User: What surface does this minibinder cover on its target, an acyl-CoA thioesterase from Apibacter?

Target sequence: MLYQAKRWVRPEDLNPHNTLFAGRLLDWVNEQIGIATVVHLKNNKFAARNISNINFLSPARSGEVIEIGVEMINMGKSSITFKAEVFNYSTQKKMLTIDKIIMVCLDDGGNPIPHGLIF

Starting binder: SRAERERERRELLAYMADVLLTDLSALPFSPEIKERIKRAKYAYAKKHVPALVEWLRRNRSDADYERFAGRLRAAEDYDELREAVRELR

Backbone model:
């Protein structure tokens, strides 16, 4: 299952040198990971257990369109594993990749619990 | 054009600095995960150090070049590179 969002880089998203703020990019990526997780875990609590192989690759500029993609690649008993990629349609370059994001389903006490889903 | 190439270079170096200096405190990650993000920031920024040093030589004072070029080249981790870049700005 692939979760995608497109964003138009606007003047308010830019650092003083006309590239997308890295903080804004990370906020959008985190939001898309959260959305992908909520779709599966619904009302359960969850947390990022691990994020591996984060690669910053290239910038985006005003007027460029980017796509933030999050894809489920595996499912454990209490966990869902995603990968993420941000692609810049205007430059045809990847902006950021994350090879694995492991989200863990939690009870109210913060302990891992089975989510009951089947991959 | 030369003007376009110089603008693009400046923008890329500014993005590299922005990646390196971005505050992670608002992100809901464990300290261990934040350390992984810092290593990724360092790896990206380090690739651009030669271009930053050349930009300094061409665009900043001799005093700034002398103060920062060696520090940028010698930085071996996120904290060293981040501090050098923060002081440079």

Advisor: It covers a patch made of the target's helix around Ala22 and Leu26, a strand carrying Ile51, Ile54 and Phe56, and loops bearing His17, Pro59 and Arg61. The binder meets it with its first two helices and the loop between them. All structures and binding effects described here are computed, and none is measured.

User: The first round is Ala14Pro. In the binder's first helix, Ala14 rests against target His17. What happens?

Advisor: The variant underperforms in silico by a wide margin, and no reliable bound arrangement emerges. Proline cannot donate a backbone hydrogen bond, so it probably distorts the helix. The starting sequence remains the working design.

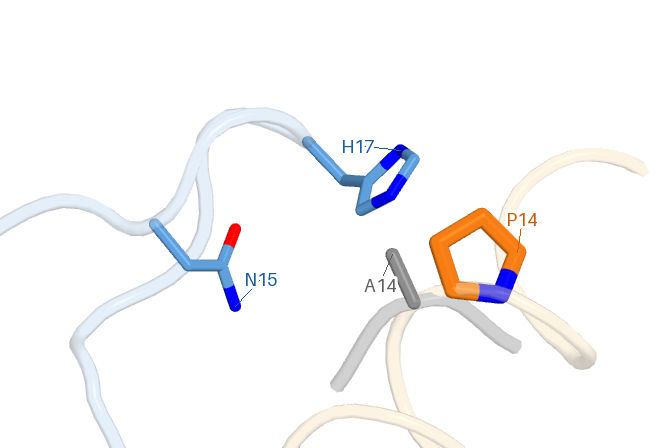
Ala14Pro near target Asn15 and His17, with the old side chain gray, the new one orange and target residues blue. Here and below, any dashes link polar atoms that lie close in one sampled model; the description keeps to bonds found in a majority of the models.

User: What about His48Leu? His48, in the binder's second helix, has no consistent contact with the target.

Advisor: Predicted binding is far weaker, and the binder's placement becomes uncertain. Interface contacts don't explain this, though the histidine may support the binder's own fold.

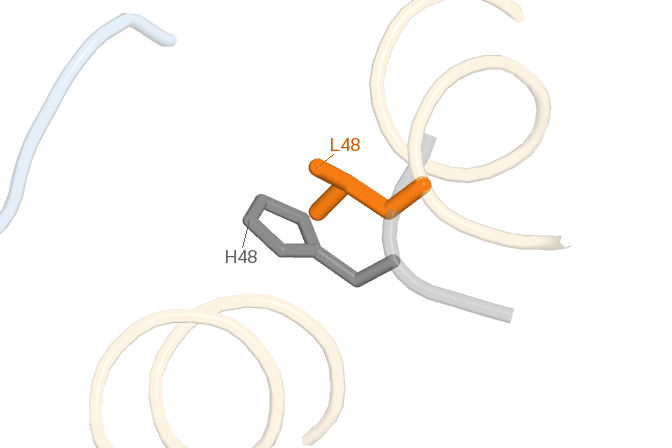
His48Leu, with no target residue near enough to draw.

User: Ala40, on the same helix, lies against target Ile54 and Phe56. How does Ala40Val fare?

Advisor: It underperforms badly in silico, without a trustworthy model of the complex. The helix likely passes too close to the target's strand to fit a branched side chain.

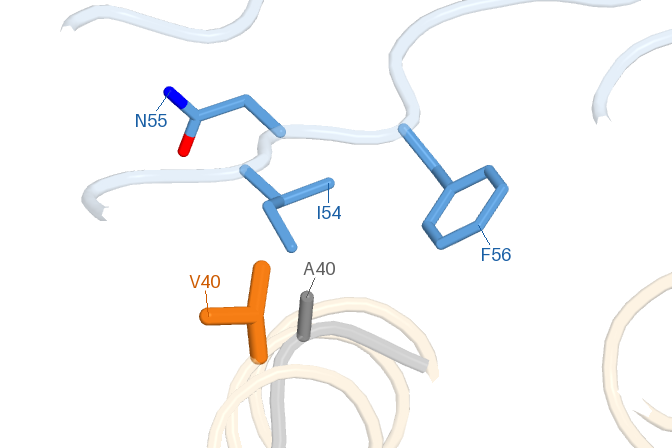
Ala40Val laid onto the earlier design's pose, beside target Ile54, Asn55 and Phe56.

User: Its neighbor Lys41 also leans on target Phe56. What does Lys41Met do?

Advisor: Predicted binding is stronger, and this becomes the working design. Met41 keeps the contact with Phe56, while binder Thr22 eases off target Ala22. Methionine is long and flexible like lysine but uncharged, which probably suits this nonpolar spot.

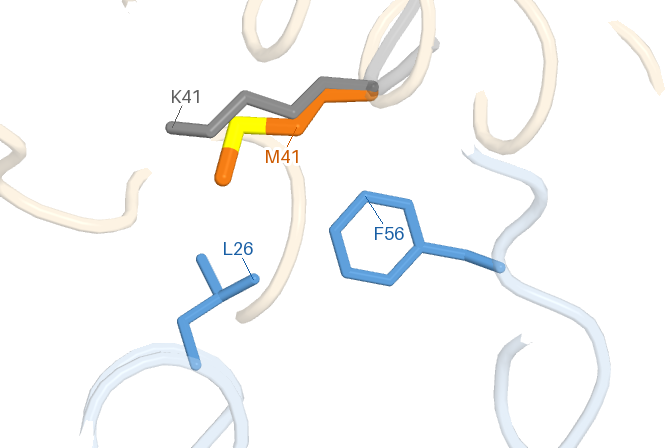
Lys41Met with target Leu26 and Phe56.

User: Next comes Ile33Val, in the second helix, where Ile33 touches target Ala48, Asn50 and Ile51.

Advisor: Predicted binding is about the same, so Ile33 stays. Valine retains only Ile51. Binder Phe29 loses its own contact with that residue, and binder Asp18 gains a hydrogen bond to target Asn15. Either isoleucine's extra reach matters little or these shifts offset each other.

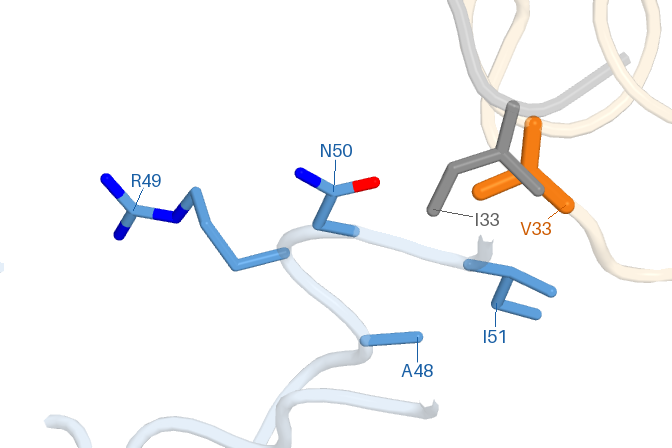
Ile33Val with target Ala48, Arg49, Asn50 and Ile51.

User: In the first helix, Tyr15 sits against target Thr19, Ser58 and Pro59. What follows from Tyr15Phe?

Advisor: The change underperforms in silico and is dropped. The ring still meets Ser58 and Pro59, though no longer Thr19. Tyrosine's hydroxyl may suit this partly polar surface, although no specific hydrogen bond is evident.

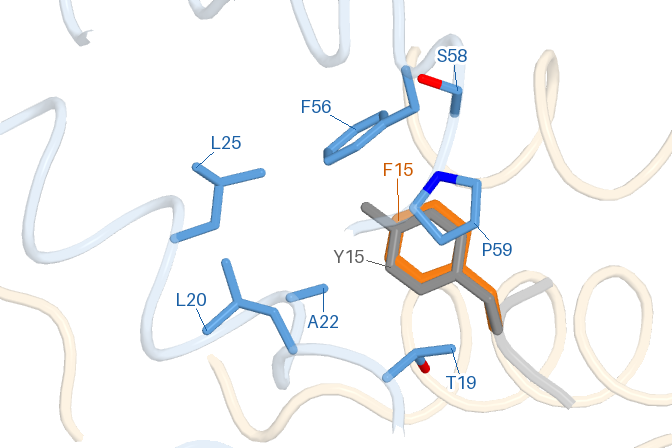
Tyr15Phe among target residues including Thr19, Ser58 and Pro59.

User: And Thr22Leu? That residue of the binder's loop only grazes target Ala22 and Gly23.

Advisor: Predicted binding is much weaker, with no dependable placement for the binder. Leucine may be too bulky so near the target's helix, or threonine may help shape the loop.

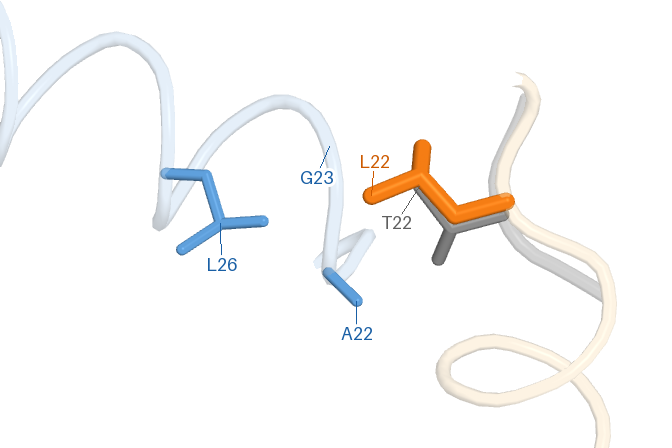
Thr22Leu beside target Ala22, Gly23 and Leu26.

User: Back at binder position 41, methionine lies against target Phe56. What is the result of Met41Phe?

Advisor: It underperforms heavily in silico, so Met41 stays. The ring touches target Leu26 as well as Phe56, and binder Asp18 and Arg89 gain hydrogen bonds to target Asn15 and His17, respectively. However, Asp18 loses target Phe21 and its bond to the Ala22 backbone, and binder Leu12 leaves target Pro59. A rigid ring plausibly shifts the first helix where a flexible chain would adapt.

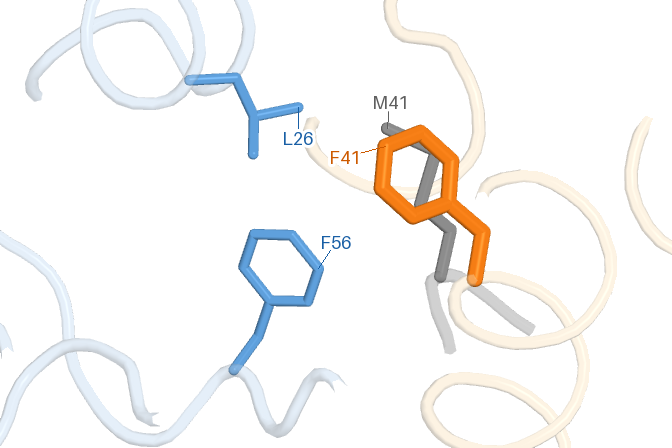
Mutation Met41Phe with target Leu26 and Phe56.

User: Leu27, in the binder's loop, contacts target Leu26 and Asp27. How does Leu27Val compare?

Advisor: Predicted binding is weaker, and leucine is retained. Valine only brushes target Gly23 and Leu26. Binder Arg89 gains a hydrogen bond to target His17, but binder Leu12, Ala14 and Tyr15 each lose a contact. The shorter side chain seems unable to seat the loop as well.

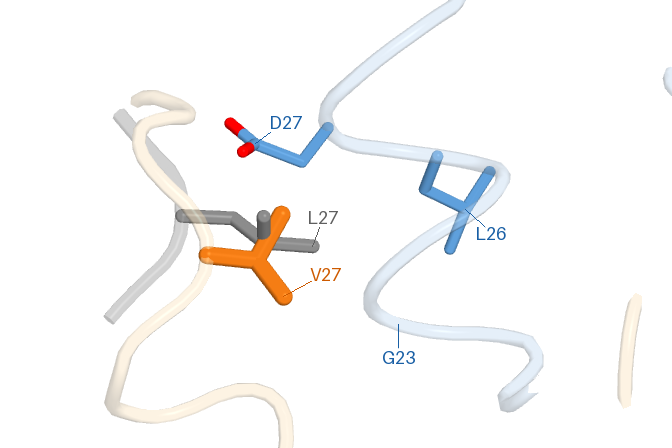
Leu27Val with target Gly23, Leu26 and Asp27.

User: What of Leu24Phe, in the same loop? Leu24 hardly reaches target Leu26.

Advisor: This underperforms in silico and is set aside. Phenylalanine comes no more firmly into contact with Leu26. Binder Thr22 regains target Ala22, while binder Tyr15 loses target Thr19. The added bulk may disturb the loop without covering more target.

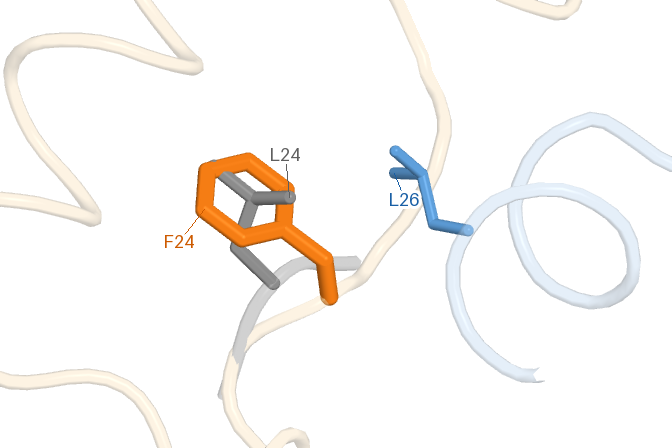
Leu24Phe near target Leu26.

User: Arg36, in the second helix, makes a hydrogen bond to target Asn50. What happens with Arg36Ala?

Advisor: It outperforms the working design in silico and takes its place. The hydrogen bond disappears, and alanine just skims target Ile51 and Ile54. Binder Tyr15, Phe29 and Ile37 also lose contact with target Thr19, Ile51 and Ile54, respectively, so contacts don't explain the gain. Perhaps confining a long, charged side chain beside a nonpolar strand costs more than its bond returns.

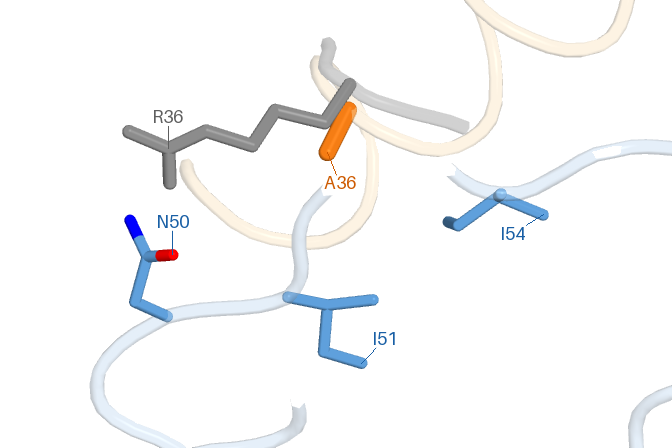
Arg36Ala with target Asn50, Ile51 and Ile54.

User: With Ala36 in place, binder Ile33 touches target Ala48 and Ile51. What does Ile33Val do now?

Advisor: Predicted binding is again essentially unchanged, and isoleucine stays. Valine keeps Ile51 and gives up Ala48, suggesting that the Ala48 contact is dispensable.

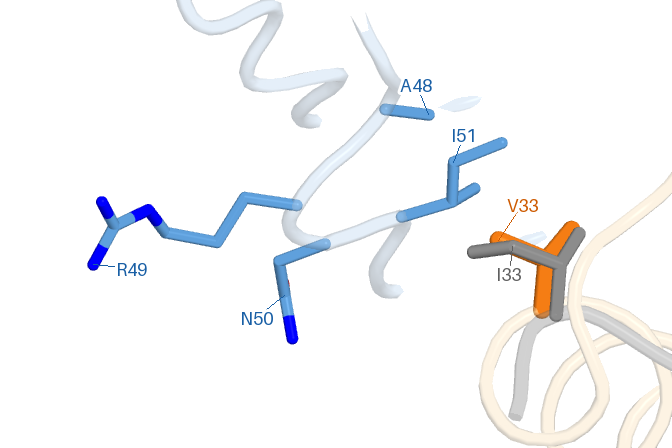
Ile33Val beside the target stretch from Ala48 to Ile51.

User: Val19, in the first helix, nestles against target Ala22 and Phe56. How about Val19Ile?

Advisor: Predicted binding is far weaker, so valine remains. Isoleucine contacts Phe56 but loses Ala22. The space is probably so snug that an extra carbon pushes the helix out of position.

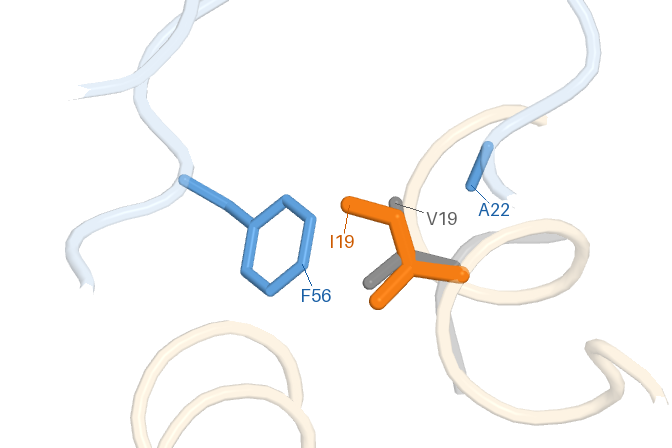
Val19Ile with target Ala22 and Phe56.

User: Another round changes binder Ala40, still against target Ile54 and Phe56. How does Ala40Gly turn out?

Advisor: The variant outperforms in silico and is carried forward. Glycine makes only slight contact with those residues, but binder Ile37 regains target Ile54. Together with the valine result, this suggests that less bulk lets the helix settle against the strand, outweighing glycine's usual cost to helix stability.

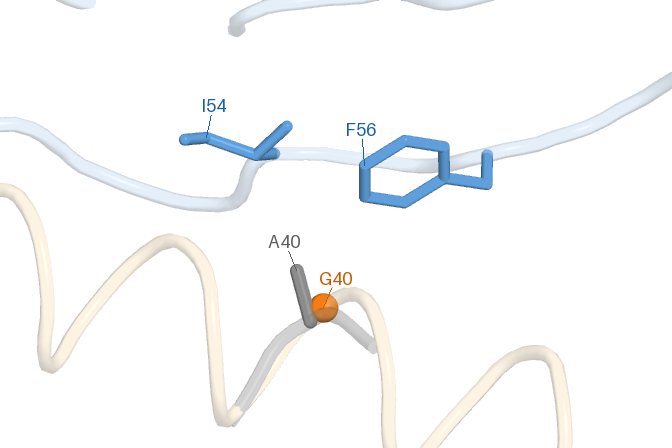
Ala40Gly with target Ile54 and Phe56.

User: In the first helix, Asp18 touches target Asn15 and Phe21 and hydrogen-bonds to the backbone of target Ala22. What does Asp18Ala give?

Advisor: Much weaker predicted binding, so Asp18 is kept. Alanine scarcely reaches Asn15 and cannot make the side-chain hydrogen bond. Binder Leu12 and Val19 lose target Pro59 and Ala22, respectively, although binder Ile37 picks up target Leu26. The carboxylate likely anchors the first helix.

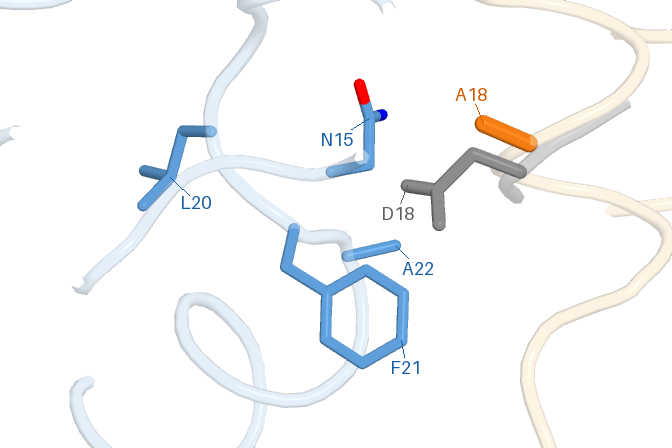
Asp18Ala with target Asn15, Leu20, Phe21 and Ala22.

User: Tyr44, in the second helix, lies on target Phe56 and Leu57. What is the effect of Tyr44Phe?

Advisor: Predicted binding is stronger, making this the working design. The ring keeps both partners, and their nonpolar side chains probably have little use for a hydroxyl. The first helix's contacts shift too. Binder Asp18 leaves target Phe21 and hydrogen-bonds to target Asn15 and His17, while binder Leu12 and Ala14 lose target Pro59 and His17, respectively. The gain may therefore be partly indirect.

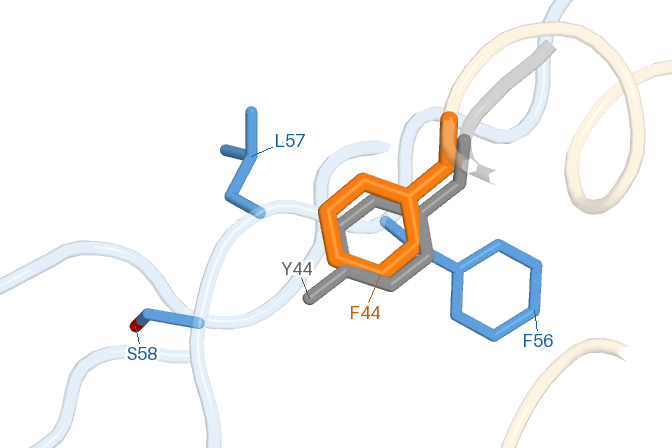
Tyr44Phe with target Phe56, Leu57 and Ser58.

User: Binder Ala14 now has no lasting contact with the target. What about Ala14Gly?

Advisor: It underperforms in silico, and alanine stays. Glycine lightly touches target His17, while binder Asp18 trades His17 for target Phe21 and the Ala22 backbone. Binder Leu27 gains target Leu26 as binder Ile37 loses it. Since proline also fares poorly here, alanine's likely role is to keep the helix well formed.

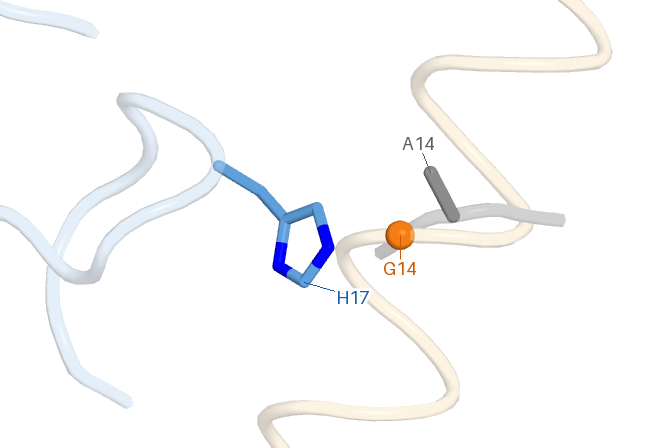
Ala14Gly near target His17.

User: Glu11, in the first helix, forms a salt bridge with target Arg61. How does Glu11Tyr do?

Advisor: Predicted binding is weaker, so glutamate is retained. Tyrosine rests against Arg61, and binder Glu8 takes over the salt bridge. Binder Ala14 regains target His17, but binder Asp18, Leu27 and Ile37 each lose a packing contact. The substitute charge pair apparently positions the binder less well.

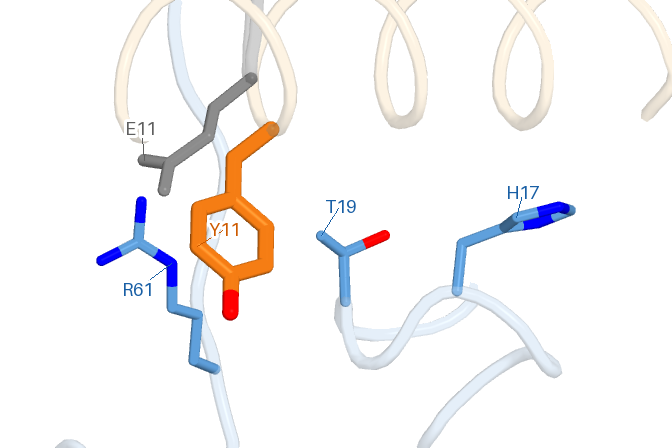
Glu11Tyr with target His17, Thr19 and Arg61.

User: Binder Tyr15 now contacts just Ser58 and Pro59 on the target. What does Tyr15Phe do in this setting?

Advisor: It underperforms in silico once more, and tyrosine stays. Phenylalanine keeps both contacts, so losing target Thr19 cannot be the general explanation. The hydroxyl seems to matter for a reason the contacts don't reveal.

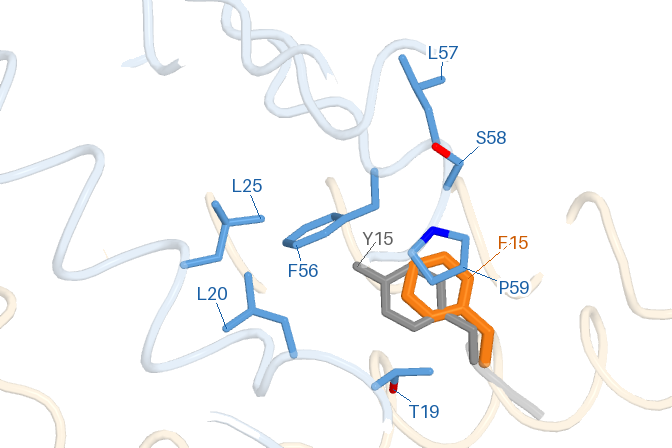
Tyr15Phe among target residues including Thr19, Phe56, Ser58 and Pro59.

User: Which design comes out best overall?

Advisor: The one carrying Arg36Ala+Ala40Gly+Lys41Met+Tyr44Phe, all in the second helix. Its predicted binding is far stronger than the starting binder's, and its interface is modelled with confidence.

Final sequence: SRAERERERRELLAYMADVLLTDLSALPFSPEIKEAIKRGMYAFAKKHVPALVEWLRRNRSDADYERFAGRLRAAEDYDELREAVRELR

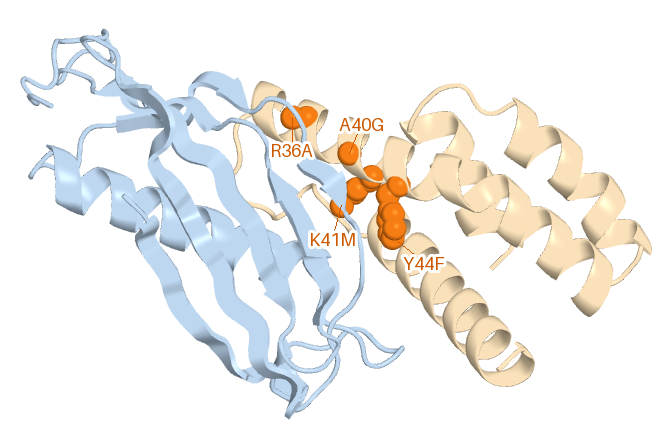
The final complex, with the target pale blue, the binder pale orange and the side chains that differ from the start as orange spheres.

User: So what does this target want from a binder?

Advisor: The predictions favor a close, nonpolar fit around target Phe56, which binder Val19, Met41 and Phe44 all touch. They prefer valine to isoleucine at 19, flexible methionine to lysine or phenylalanine at 41, and a ring without a hydroxyl at 44. Along the target's strand, they favor very small residues, alanine at binder position 36 and glycine at 40. Binder Ile37 bridges target Leu26 and Ile54, and either isoleucine or valine at 33 serves against target Ile51.

Toward the target's loops, the predictions favor polar groups: binder Asp18 hydrogen-bonding to target Asn15 and His17, binder Glu11 pairing with target Arg61, and binder Tyr15, hydroxyl included, over target Ser58 and Pro59. Against the target's helix, they favor keeping Thr22, Leu24 and Leu27 in the binder's loop.

The changes to avoid, by these predictions, are extra bulk at binder positions 19, 22, 24, 40 and 41, valine at 27, proline or glycine at 14, and loss of the acids at 11 and 18. Binder His48 also appears worth keeping, even without a steady contact with the target.